Antibody recognition of a glycine cleavage system H protein

A protein surface that mixes exposed hydrocarbon, charged groups and open backbone poses a problem of matching: a partner must cover the nonpolar parts while compensating the polar ones for the water they lose. The site considered here, a patch of strands and loops on the glycine cleavage system H protein from Flavobacteriales, is such a surface. Its partner is an antibody Fv.

Target sequence: MLIPKNHYYTENHLWLRKIGLYDFCVGITDFAQKEIGEIHLVEYMRQESIIGKENHFGAIHGINKTFSLVAPCEFQIVEMNENVAVKPSHINTDPYNSWFFILSTHISTNEFLTCEEYLQITK

Starting antibody: VH: QVQLQQSGPRLVRPSQTLSLTCAISGDLVLTDRSAWSWIRQSPSRGLEWLGRTVYFVDWENKYAVSVESRITVNPDTSRNQFTLQLNSVTPEDTALYYCARMGLGEDKPFYFDYWGQGTLVTVSS VL: QSALTQPASVSGSPGQSITISCTGTSSVEFFFNRVHWYQQHPDKAPKVLLYEVSQRPSGVSSRFSGSKSGNTASLTISGLQAEDQADYHCQSYVGFLVAVFGGGTKLTVL

All structures and outcomes here are model predictions, untested by experiment. Numbering runs sequentially along each chain. Antibody residues are marked heavy or light, and unmarked residues belong to the target. Each trial mutates the reference, the best design so far, which is initially the starting antibody.

Consider light F31->Y + light F96->V. Relative to the reference, predicted affinity is greatly lowered. In the reference, light F31 lies against H106, while light F96 in CDR-L3 spans I19, D23, V78, E79 and I102. The variant cannot be placed reliably on the target. Valine is probably too small to cover that patch, although the tyrosine may share the blame.

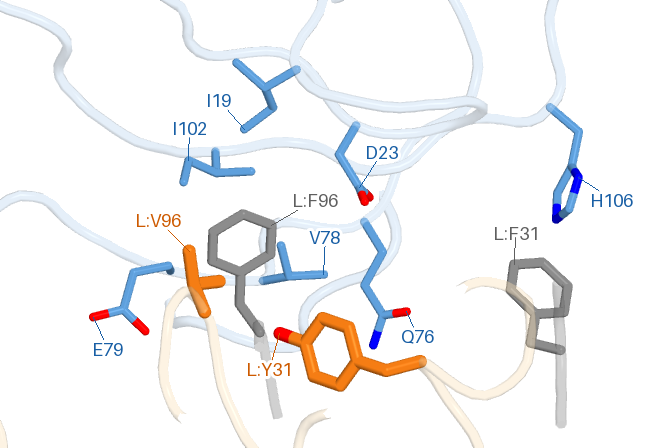
Light F31->Y + light F96->V near I19, V78, I102 and H106, with old side chains gray, new ones orange and target residues blue. Only one of the repeated predictions is pictured each time, with dashes for its possible hydrogen bonds; only those that persist from model to model count as bonds in the text.

The modelled interaction made by the heavy E60->T + heavy F110->K variant loses much of its strength. Heavy E60 only grazes N83 and W99, whereas heavy F110 in CDR-H3 rests on I19, G20 and D23. No dependable complex emerges after mutation. Replacing an aromatic face with a flexible, charged chain is the likelier cause.

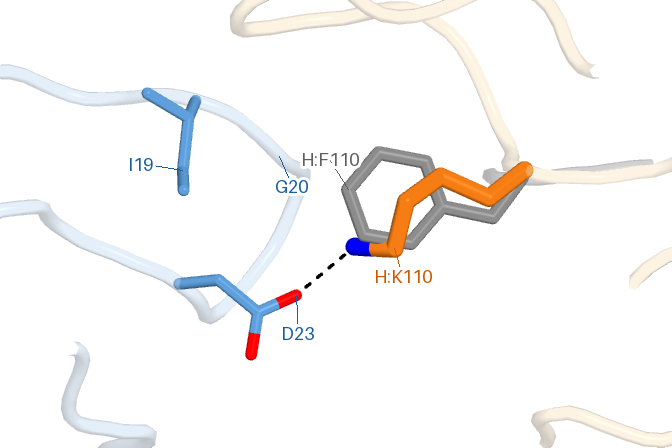
Heavy F110->K beside I19, G20 and D23.

With heavy F110->K + light F96->I, predicted affinity falls steeply. Both phenylalanines normally touch I19, and without them the binding geometry is again uncertain. Isoleucine preserves hydrophobicity, but its pairing with the lysine leaves open whether it could replace the ring.

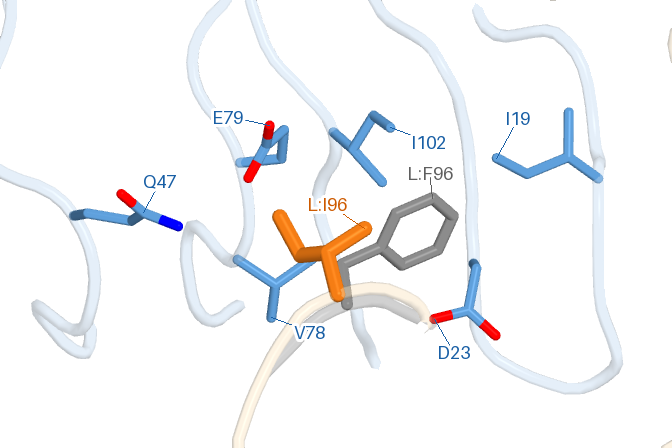
Light F96->I, overlaid on the reference pose, among I19, D23, V78, E79 and I102.

The heavy G105->I + light R34->S variant is predicted to bind far worse. Heavy G105 pairs its backbone with those of I19 and G20, and isoleucine retains only the I19 link. Serine gives up both the salt bridge from light R34 to D23 and its packing against Y22. A new salt bridge between heavy D107 and K18 appears insufficient to compensate.

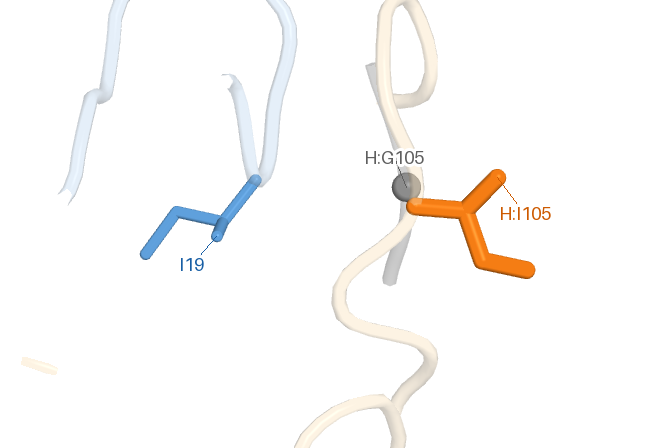
Heavy G105->I next to I19.

Consider heavy D58->L + heavy P109->Y. Computed affinity is sharply lowered. The leucine settles closer against N83, and the tyrosine touches L21 as the proline does. Elsewhere, however, heavy E106 loses its backbone hydrogen bond to K18, and light E52 loses its L21 contact and its hydrogen bond to Y22. The proline may shape CDR-H3 in a way that helps nearby residues engage.

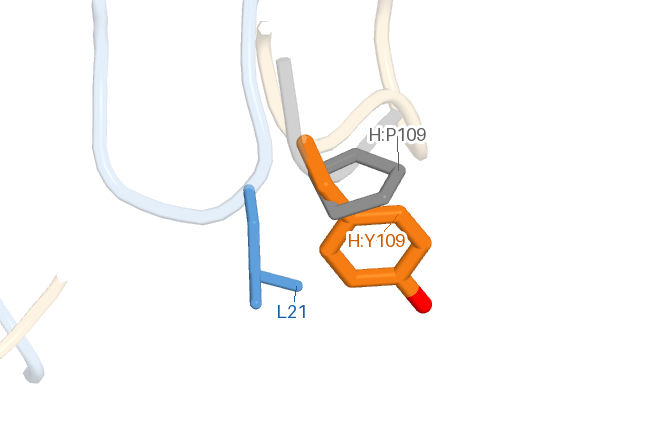
Heavy P109->Y beside L21.

The modelled interaction made by the heavy D58->Q + heavy E60->T variant gains strength over the reference. In CDR-H2, heavy D58 scarcely reaches N83, but the longer glutamine packs against it and forms a hydrogen bond. The threonine only brushes W99. Shedding negative charge near a surface bearing E79 may also help, though the contributions cannot be separated. This variant becomes the reference.

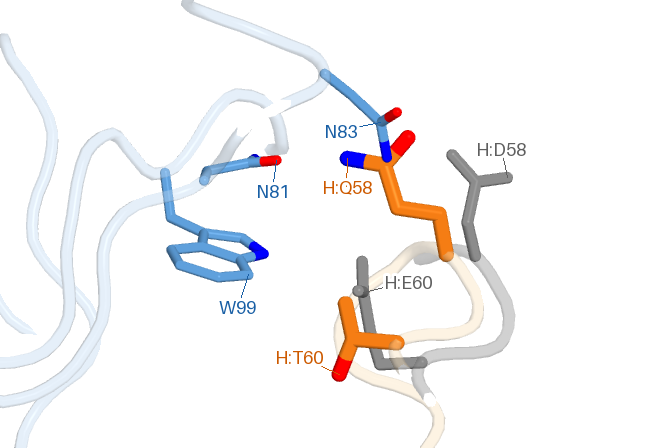
Heavy D58->Q + heavy E60->T near N81, N83 and W99.

With heavy E106->M + heavy K108->I, expected affinity falls. Methionine keeps the glutamate's contacts with K18, but isoleucine lacks the backbone hydrogen bond between heavy K108 and L21, and heavy G105 releases G20. A side chain can influence a bond it does not itself make, plausibly by altering the loop's conformation.

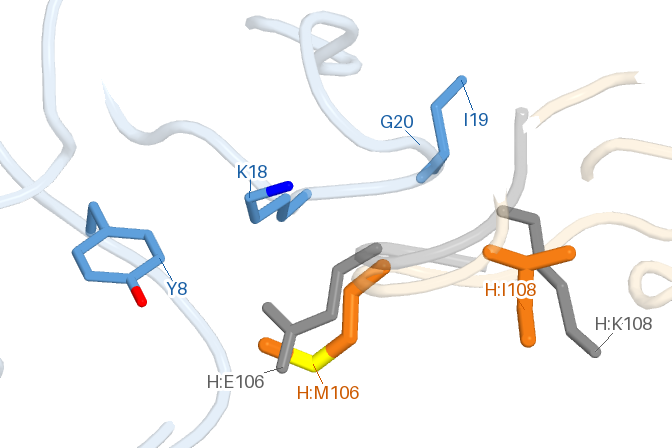
Heavy E106->M + heavy K108->I with Y8, K18, I19 and G20.

The heavy E106->D + heavy K108->L variant is predicted to bind worse. Again the K18 contacts survive while the backbone bond to L21 disappears. Since leucine and isoleucine share this loss, branching at the beta carbon is unlikely to be the whole explanation.

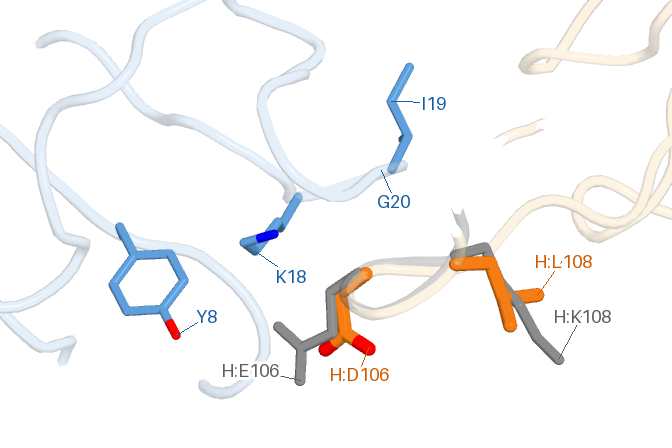
Heavy E106->D + heavy K108->L with Y8, K18, I19 and G20.

Consider heavy L104->Y + heavy E106->D. Predicted affinity is greatly lowered. The tyrosine, like the leucine, hardly meets I19. The aspartate still touches K18 but loses the backbone bond, heavy F110 leaves I19, and the salt bridge from heavy D32 to R17 breaks. The same aspartate keeps its bond in the preceding trial, which suggests that the bulky tyrosine disturbs the loop.

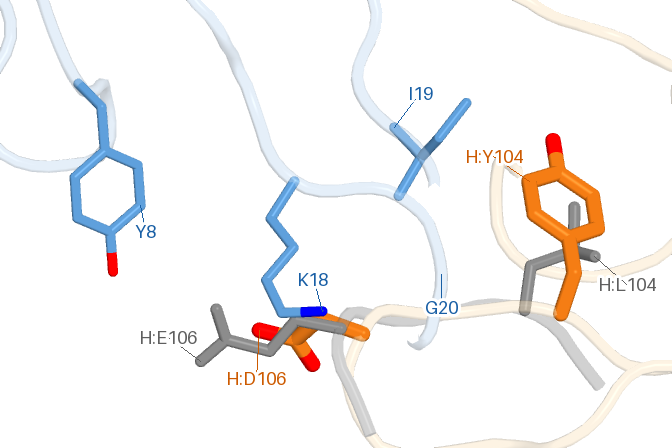
Heavy L104->Y + heavy E106->D near Y8, K18, I19 and G20.

The computed interaction made by the heavy F56->L + heavy M102->I variant gains strength. Leucine gives up the phenylalanine's contact with I102 but retains packing on I19 and W99 and the backbone bond to W99. Heavy position 102 makes no lasting target contact in either form, so any effect there is presumably indirect. Heavy E106 gains a hydrogen bond to Y8, and heavy P109 and light F30 meet L21 and I50 respectively, suggesting a better overall fit. Both mutations enter the reference.

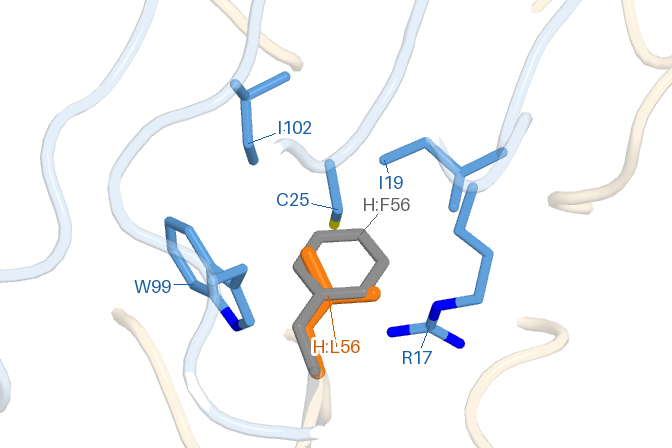
Heavy F56->L among R17, I19, C25, W99 and I102.

With heavy V57->G + heavy F110->Y, predicted affinity stays about where it was. Tyrosine preserves the ring's packing and adds hydrogen bonding to the backbone of I19 and G20, while glycine surrenders most of the valine's contact with N97. Gain and loss may cancel, or both may be small. The reference is unchanged.

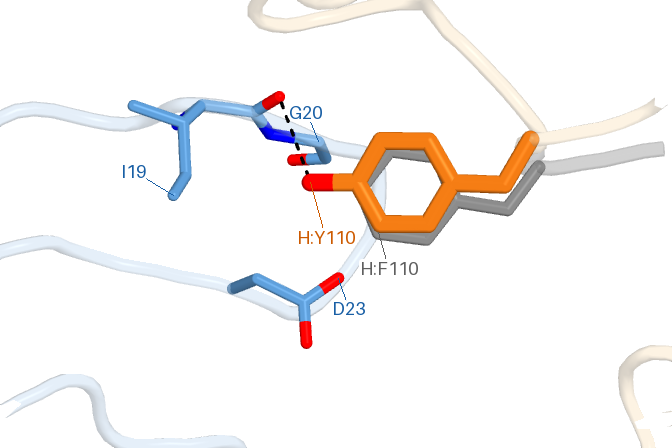
Heavy F110->Y beside I19, G20 and D23.

The heavy E106->I + light R34->L variant is expected to bind far worse. In the reference, heavy E106 engages Y8 and K18, and light R34 engages Y22 and D23. The variant has no trustworthy placement, but hydrocarbon side chains can supply neither the hydrogen bond to Y8 nor the salt bridge to D23, a plausible reason for the decline.

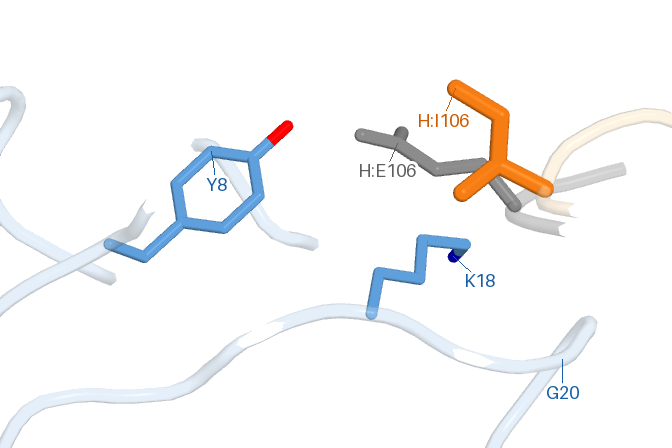
Heavy E106->I near Y8, K18 and G20.

Consider heavy Q58->T + heavy L104->V. Modelled affinity is neither appreciably raised nor lowered. The glutamine, which in this reference hydrogen bonds to N81, yields to a threonine that bonds to N83, and the valine packs more closely on I19. The loss of the links from heavy D32 to R17 and heavy E106 to Y8 may offset this. Neither mutation is kept.

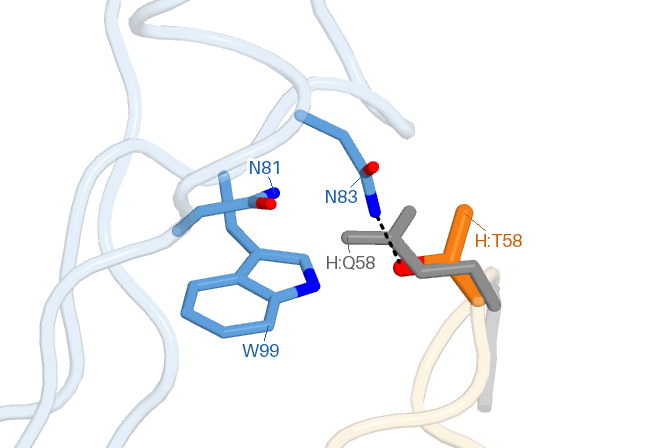
Heavy Q58->T near N81, N83 and W99.

The predicted interaction made by the heavy V57->S + light G95->L variant gains strength over the reference. Serine keeps the valine's packing on N97 and adds a hydrogen bond to it. In CDR-L3, leucine reaches V78 from a position where glycine makes no persistent contact. Each side chain suits the polarity of its partner, so either or both may contribute, and both are retained.

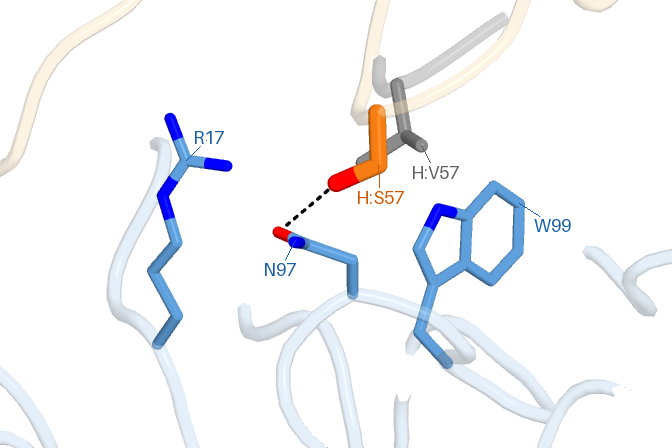
Heavy V57->S with R17, N97 and W99.

This variant is the best of the series and is predicted to bind far better than the starting antibody, with a confidently modelled interface. It carries heavy F56->L + heavy V57->S + heavy D58->Q + heavy E60->T + heavy M102->I + light G95->L.

Final antibody: VH: QVQLQQSGPRLVRPSQTLSLTCAISGDLVLTDRSAWSWIRQSPSRGLEWLGRTVYLSQWTNKYAVSVESRITVNPDTSRNQFTLQLNSVTPEDTALYYCARIGLGEDKPFYFDYWGQGTLVTVSS VL: QSALTQPASVSGSPGQSITISCTGTSSVEFFFNRVHWYQQHPDKAPKVLLYEVSQRPSGVSSRFSGSKSGNTASLTISGLQAEDQADYHCQSYVLFLVAVFGGGTKLTVL

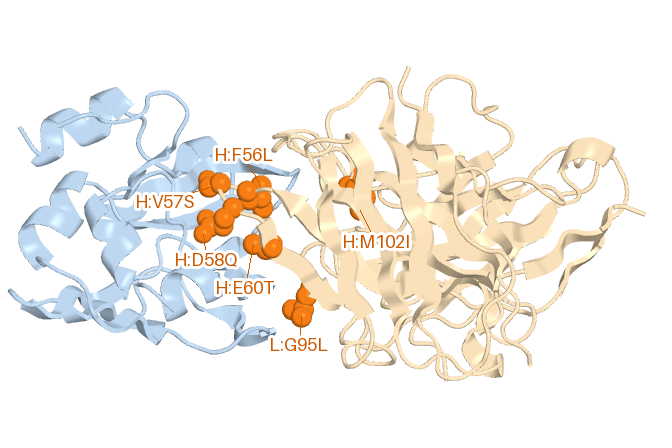
The whole final complex, with the target pale blue, the antibody pale orange and side chains that differ from the start as orange spheres.

The predictions favor nonpolar cover over I19 and V78: an aromatic ring at heavy 110, phenylalanine at light 96, and leucines at heavy 56 and light 95. They favor a CDR-H3 that bonds to the stretch from K18 to L21 through its backbone, retaining heavy G105, E106, K108 and P109. Around this core, light R34 pairs with D23, heavy D32 pairs with R17, and light F32 and light E52 engage Y22. Neutral polar side chains at heavy 57, 58 and 60 suit N97, N83 and E79.

Because the mutations come in pairs, individual preferences remain inferences. With that caution, the predictions argue against lysine at heavy 110, smaller aliphatic residues at light 96, added bulk at heavy 104, 105 or 109, and uncharged replacements for heavy E106, heavy K108 or light R34.